# Minibinder edits against a mannose-6-phosphate isomerase domain protein

The target is a mannose-6-phosphate isomerase type II C-terminal domain-containing protein from the FCB group.

Target sequence: MCVEKPPRKSLQTKEHSVTIYKEERPWGYFEVLIDAPGFKVKKITVNPGCRLSLQSHEKRNEHWIIVEGSMRITIGDHIEDYPENEHIYISHGTKHRMKNLGNVPASVIEIQTGSYFGEDDITRFEDDYDRV

Starting binder: QEEGEEEDEEERRQRRRQKRILKKIIKAVQNIRRRTGKPSRRLQRILDAIERAVEEKLRLVEEDAEDEEEEEDEERRRRRRRRRRDDQ

The predicted pose of the binder on its target:
Amino acid sequence: MCVEKPPRKSLQTKEHSVTIYKEERPWGYFEVLIDAPGFKVKKITVNPGCRLSLQSHEKRNEHWIIVEGSMRITIGDHIEDYPENEHIYISHGTKHRMKNLGNVPASVIEIQTGSYFGEDDITRFEDDYDRV
Amino acid sequence: QEEGEEEDEEERRQRRRQKRILKKIIKAVQNIRRRTGKPSRRLQRILDAIERAVEEKLRLVEEDAEDEEEEEDEERRRRRRRRRRDDQ
């Protein structure tokens, strides 16, 4: 119960949205745009100065395309800054994270490919926000 | 009345944002095709399916936006013509 929010009470214009669902996070939010067998497409929006958990997963690969702002991206032991329209490929098993060093929101289109996208395939190594 | 106009502007802003996102997904798919060189048959099918789904959503969003713009333009033209006649 504490880890999940109740169903949305707010309705509004989302019924005609291209977003299947949206989920808020302390670092920003993500929107699932396509969810199909073998692939999933999300838009991930990161607030200024925030970063996601450092994570890996074994059963999927990810393509990241920066569509707003710029992003500092960790891939394995490499950390590099990427501007808009850059494509980054994350192979299964590789540690990865994105961080927005800018002063405006930054966004990435994430295309997941593989046969399994369950959360029990995610390993987190660092997370700024799961302190209890 | 004024709340209705603010909600309409917010909806229009959201549609423009969604349209931009969808177009960027299409461009991203094209970039993946180019940069992957010779993608597997499975990857090709996935990219094609993403592109088709996004193009359908884009068509729907653009239809809604075009319909609203035509209605707003007609309403504004009617108000401007009516106002000019009454003043002159």

All structures here are modeled, and every effect on binding is a prediction drawn from them, not a measurement.

## Helix 1 and its surroundings

The first variant is L22Y/K24D/N31I, in binder helix 1. L22 rests on target V18, K24 lies against target V67 and hydrogen-bonds to its backbone, and N31 grazes target N85. Under these edits, predicted affinity goes up sharply, and all three are carried forward.

Y22 stays on target V18, D24 forms a salt bridge with target K43 beside V67 and I109, and I31 covers target I65 and N85. Binder K27 also gains a salt bridge to target E84. Better charge pairing and added nonpolar contact probably both help, though neither is isolated.

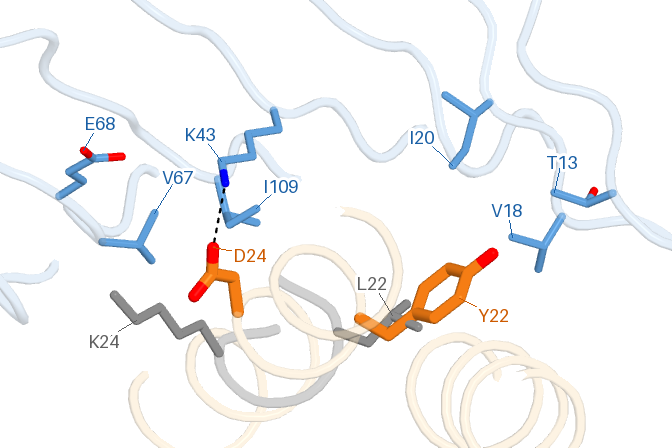
K24D and L22Y near target V18, K43, V67 and I109, with old side chains gray, new ones orange and target residues blue. Each close-up shows one of several predicted models, with close polar atoms joined by dashes; a bond that most other predictions lack is treated as absent in the text.

E11M replaces a helix 1 residue with no lasting target contact. Computed for E11M: essentially unaltered binding. M11 finds no partner either, which likely explains the tie, and the edit is not kept.

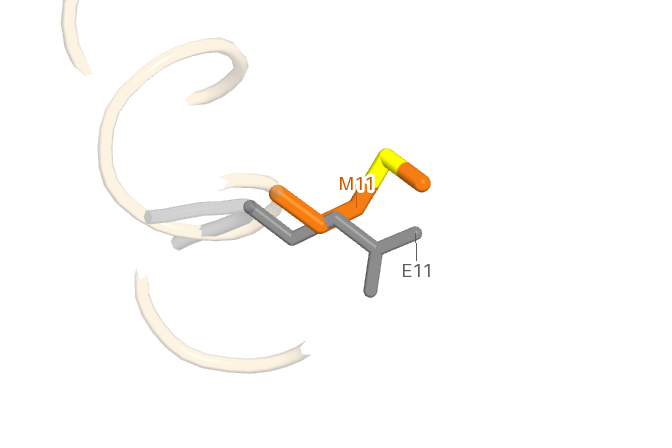
E11M, with no target residue close enough to draw.

The binder is next changed by D24E/I31L/I46A/K57E. D24 pairs with target K43 and I31 covers target I65. In helix 2, I46 contacts target F39 and T113, and K57 hydrogen-bonds to the backbone of target E15. What follows for predicted binding is severe impairment.

E24 and L31 keep their partners, but A46 loses target T113, E57 lacks the hydrogen bond, and the binder K27 salt bridge breaks. These losses may add up.

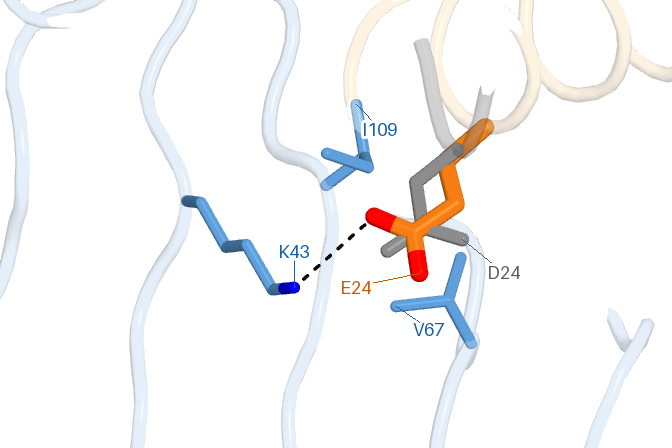
D24E with target K43, V67 and I109.

In I21V/I31R/A53G/D64N, I21 starts on target L33 and I31 on target I65 and N85, while A53 and D64 have no regular partner. Against the best design so far, this variant loses heavily on predicted affinity.

R31 adds a salt bridge to target E86 and V21 reaches target V18, but binder K27 loses its salt bridge. A charge beside nonpolar target I65 may be costly, and glycine may loosen helix 2.

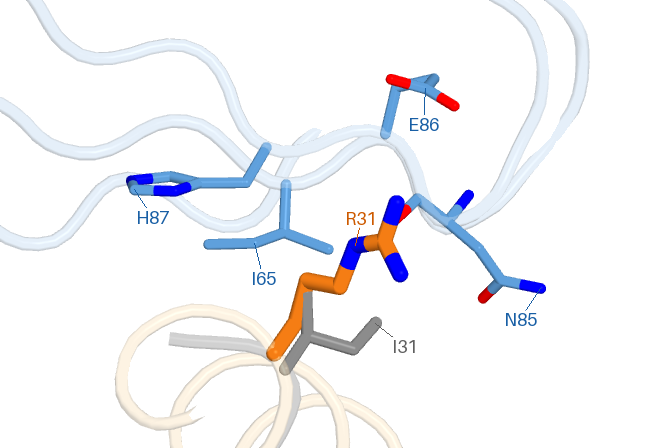
I31R with target I65, N85, E86 and H87.

Q14F alters a helix 1 position without persistent target contacts. The predicted binding call is a loss. F14 makes no stable contact either, so the contacts do not explain the result.

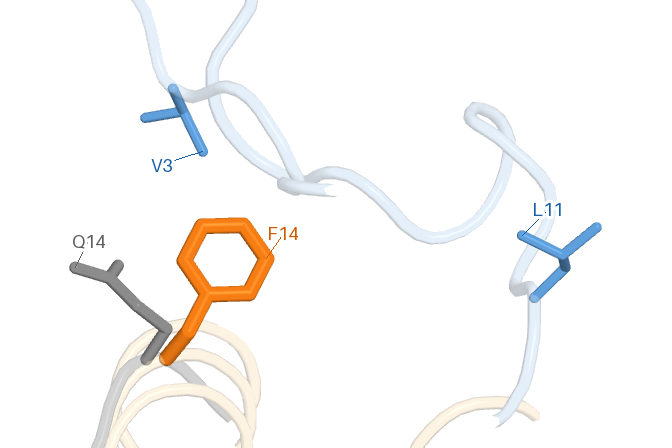
Q14F with target V3 and L11.

R17Y/D24Y/K57I replaces three charged residues. R17 hydrogen-bonds to target Y29 and pairs with target E31, D24 pairs with target K43, and K57 meets the backbone of target E15. Under these edits, modeled affinity goes down.

Y17 hydrogen-bonds to target E31 and K43, Y24 to target E68, and I57 touches target V18. The new contacts apparently fail to make up for salt bridges lost at binder positions 17, 24 and 27.

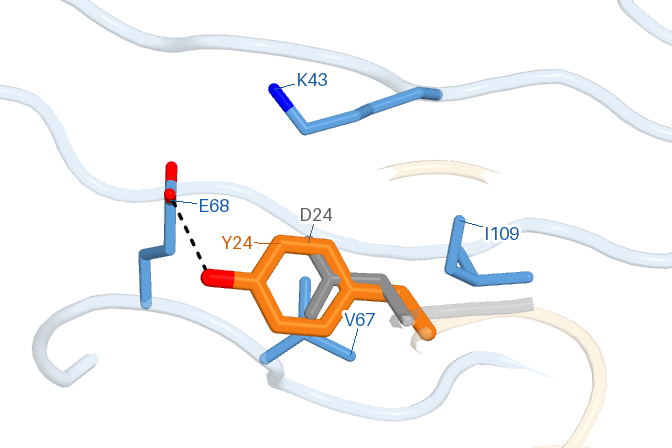
D24Y with target K43, V67, E68 and I109.

## The nonpolar patch and its polar rim

K27Y/R42L/K57T/D64N edits both helices. K27 engages target E84 and N85, R42 and K57 hydrogen-bond to the backbone at target G114 and E15, and D64 has no partner. Computed for this variant: much weaker binding.

No reliable bound arrangement emerges, so new contacts cannot be read. Replacing three basic residues that make polar contacts is a plausible cause.

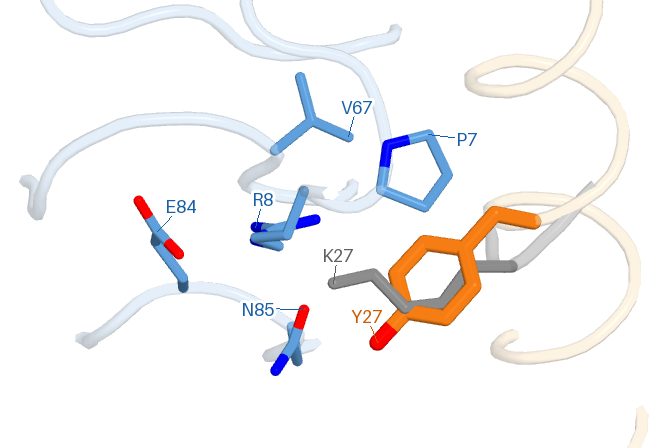
K27Y near target V67, E84 and N85.

The binder is changed by I50F, at a helix 2 residue nestled against target F39, V41 and I111. A large impairment of predicted binding follows, and the model cannot place the binder with confidence. This nonpolar site probably fits isoleucine but has too little room for a rigid ring.

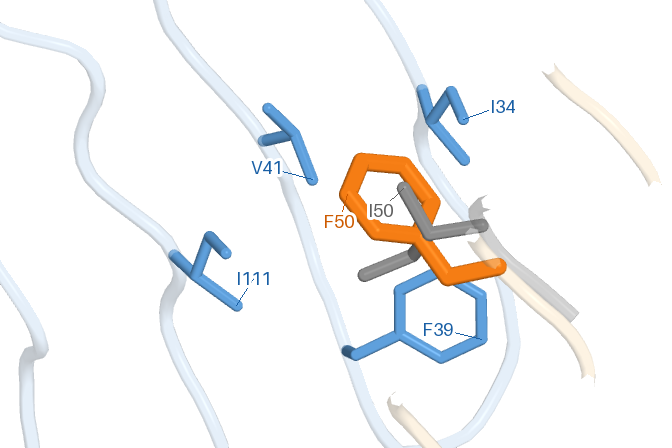
I50F with target I34, F39, V41 and I111.

I31Y/R35N/K57D replaces I31 on target I65 and N85, R35 on target E86 and H87, and K57 at the backbone of target E15. Against the best design so far, it loses badly on modeled affinity.

Its position on the target is uncertain. N35 cannot retain the salt bridge to target E86, and D57 may repel target E15, but the edits cannot be separated.

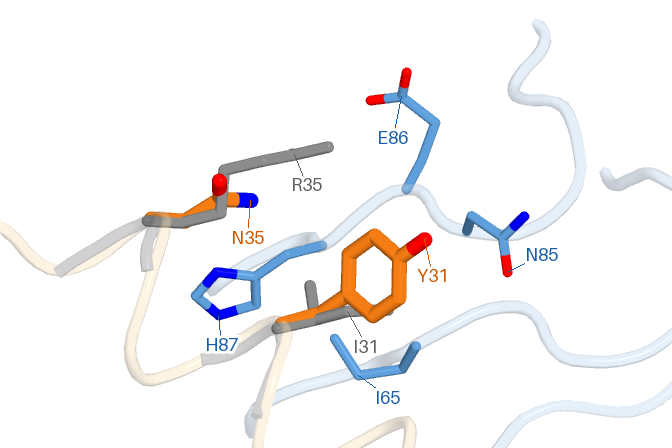
I31Y and R35N with target I65, N85, E86 and H87.

In I21Q/D24N/L43V, I21 begins on target L33, D24 is paired with target K43, and L43 brushes target H63 and T113. The computed binding call is a large loss.

The binder shifts. Q21 leaves target L33 for V18 and E31, neutral N24 loses the salt bridge, and V43 falls out of contact. Binder R17 and K27 lose their salt bridges too. Giving up a nonpolar anchor and a charge pair together likely unseats helix 1.

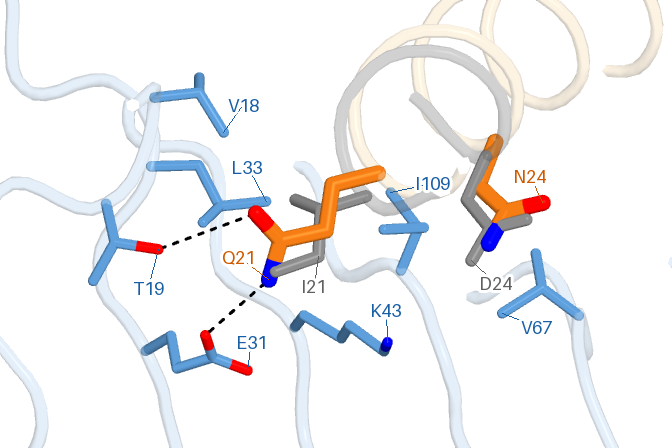
I21Q and D24N near target V18, E31, L33, K43, V67 and I109.

Y22F/R35K/A49G/I50R edits Y22 on target V18, R35 on target E86 and H87, A49 on target F39, and I50 on target F39, V41 and I111. Under these edits, expected affinity drops steeply.

F22 and K35 keep their contacts, but G49 loses its own, R50 retains only target F39, and the binder moves. A charge in the nonpolar site is a likely contributor.

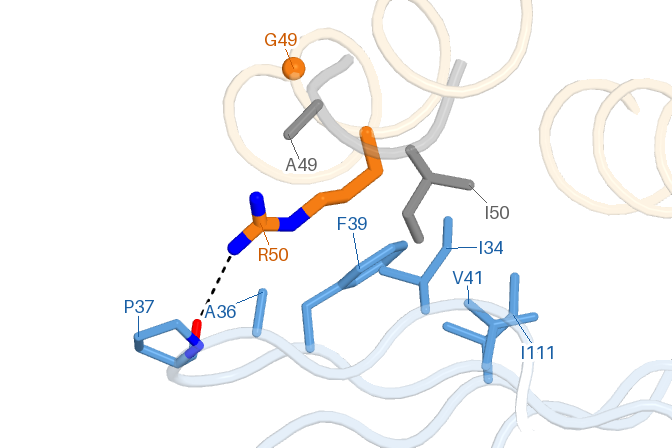
I50R and A49G near target I34, F39, V41 and I111.

A28V/I31Y/I32V alters three helix 1 residues surrounding target I65. A28 also meets target I109, I31 meets target N85, and I32 meets target H63 and H87. Computed for this variant: far weaker binding.

No dependable complex is obtained. Enlarging two side chains while shortening the third may spoil a close fit.

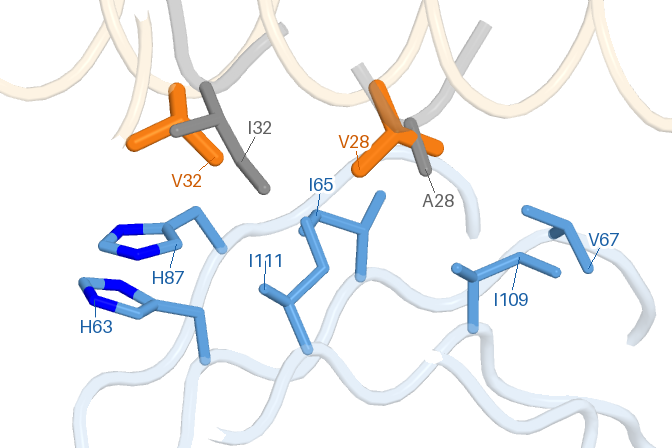
I32V and A28V near target H63, I65, H87 and I109.

## Flanking positions on both helices

The binder is changed by Q14E/R17Y/T36V/K57Q. Q14 has no partner, R17 engages target Y29 and E31, T36 skims target H87, and K57 bonds to the backbone of target E15. What follows for predicted binding is enhancement, and all four edits are carried forward.

Y17 lies against and hydrogen-bonds to target E31. Q57 runs along target H16, S17 and V18, bonding to the S17 backbone. E14 remains free, and V36 only grazes target H63 and H87. The broader contact at position 57 may help, but no edit is isolated, and R17Y also appeared in a losing variant.

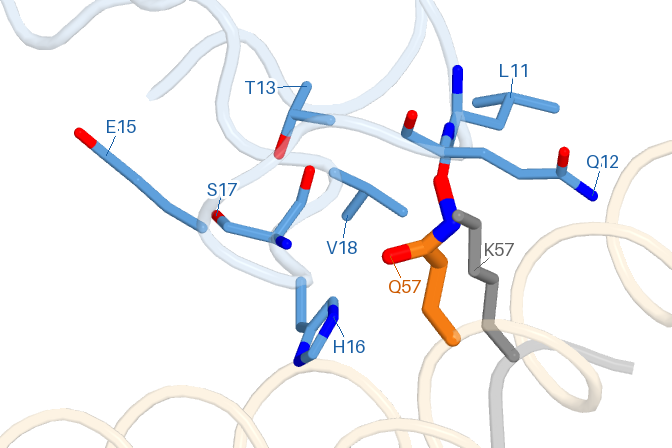
K57Q near target E15, H16, S17 and V18.

In D24E/I46V/A49F/D64E, D24 starts paired with target K43, I46 touches target F39 and T113, A49 touches target F39, and D64 is free. Against the best design so far, this variant loses on predicted affinity.

E24 keeps the salt bridge and F49 finds no new partner, while V46 loses target T113. Both this variant and the one containing I46A shorten residue 46 and lengthen residue 24, so either change could be responsible.

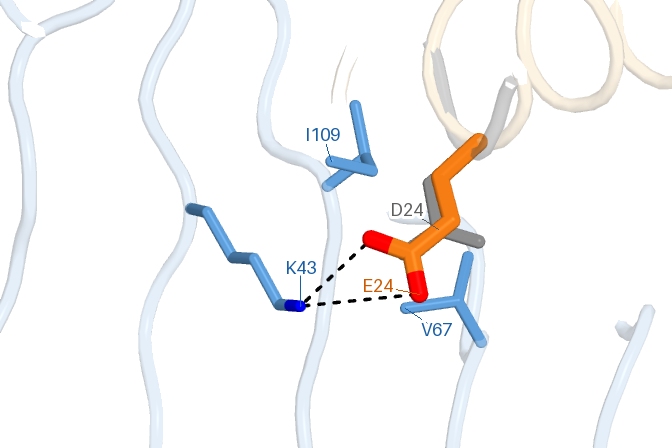
D24E beside target K43, V67 and I109.

D64I replaces a helix 2 residue that makes no sustained contact. The modeled binding call is a loss. I64 also lacks a target partner, leaving the decline unexplained by contacts.

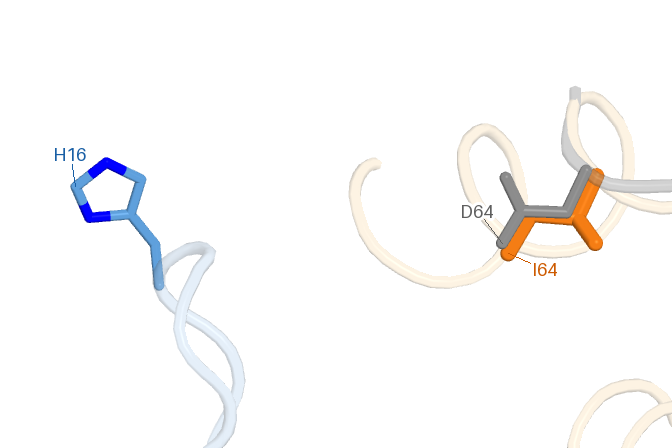
D64I with target H16.

E10D/I32E/A53R edits I32, which sits on target H63 and I65, and two residues without regular contacts. Under these edits, predicted affinity goes down sharply.

E32 hydrogen-bonds to target H63 and H87 but leaves I65, R53 reaches target I34, and D10 stays free. Binder R35 loses its salt bridge to target E86. Trading nonpolar contact for a partly buried charge probably costs more than the hydrogen bonds return.

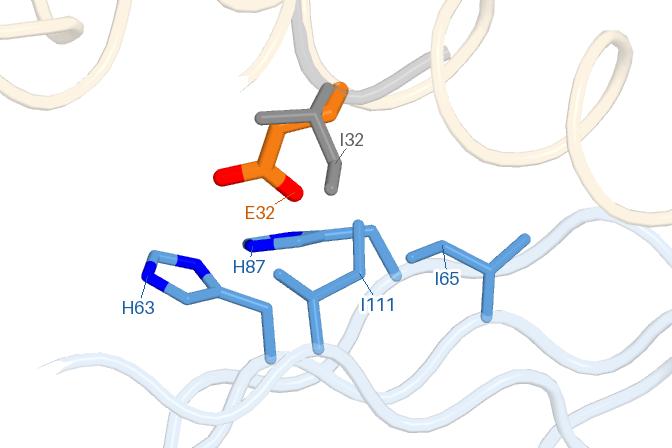
I32E with target H63, I65, H87 and I111.

Q18K alters a helix 1 residue with no steady partner in the best design so far. Computed for Q18K: tighter binding, and the edit is kept.

Binder K18 and Y17 both now contact target I20, and binder R35 gains a hydrogen bond to the backbone of target N85, although binder A49 leaves target F39. K18 forms no salt bridge, so the benefit may come from its hydrocarbon stem.

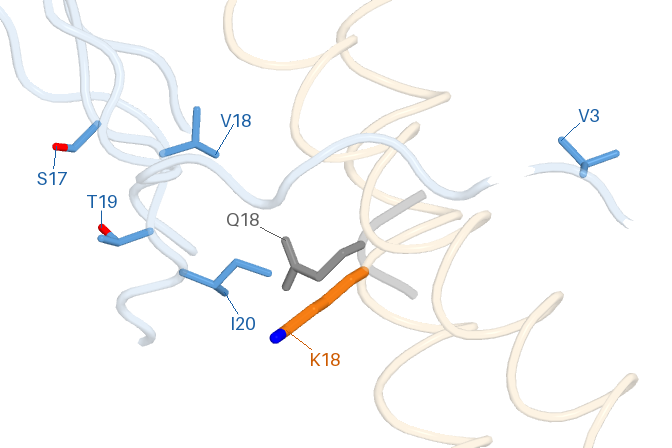
Q18K near target V18, T19 and I20.

## What the target wants from a binder

The best design overall carries Q14E/R17Y/Q18K/L22Y/K24D/N31I/T36V/K57Q. It has a confidently modeled interface and is predicted to bind far better than the start.

Final binder: QEEGEEEDEEERRERRYKKRIYKDIIKAVQIIRRRVGKPSRRLQRILDAIERAVEEQLRLVEEDAEDEEEEEDEERRRRRRRRRRDDQ

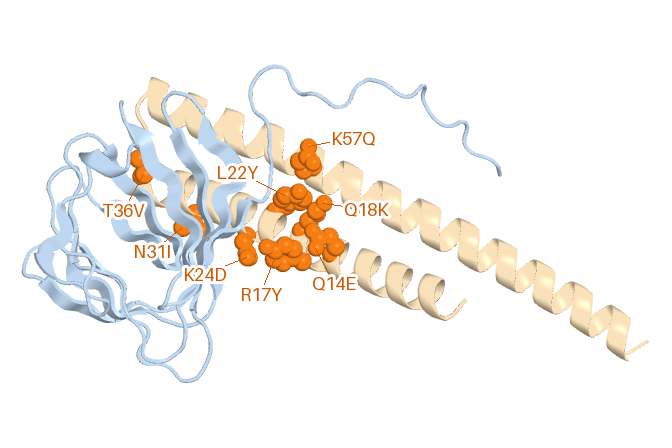
The final complex, with the target pale blue, the binder pale orange and side chains that differ from the start as orange spheres.

The predictions favor a closely fitted aliphatic core on the target's strands. Binder I21 and I25 cover target L33, binder A28, I31 and I32 surround target I65, and binder I46 and I50 rest on target F39.

Around that core, they favor complementary charges: binder D24 against target K43, and binder K27 and R35 against target E84 and E86. Toward the edge, the favored side chains combine reach with polar tips, with binder Y17 and K18 on target I20 and binder Y22 and Q57 on target V18. Of the retained edits, only Q18K is tested alone.

The predictions argue against a ring at binder position 50 and, less directly, against charges at 31, 32 or 50, shortening residue 46, or removing the rim's salt bridges at 24, 27 and 35. Adding nonpolar side chains away from the contact surface, at binder positions 11, 14 or 64, brings no predicted benefit and can weaken modeled binding.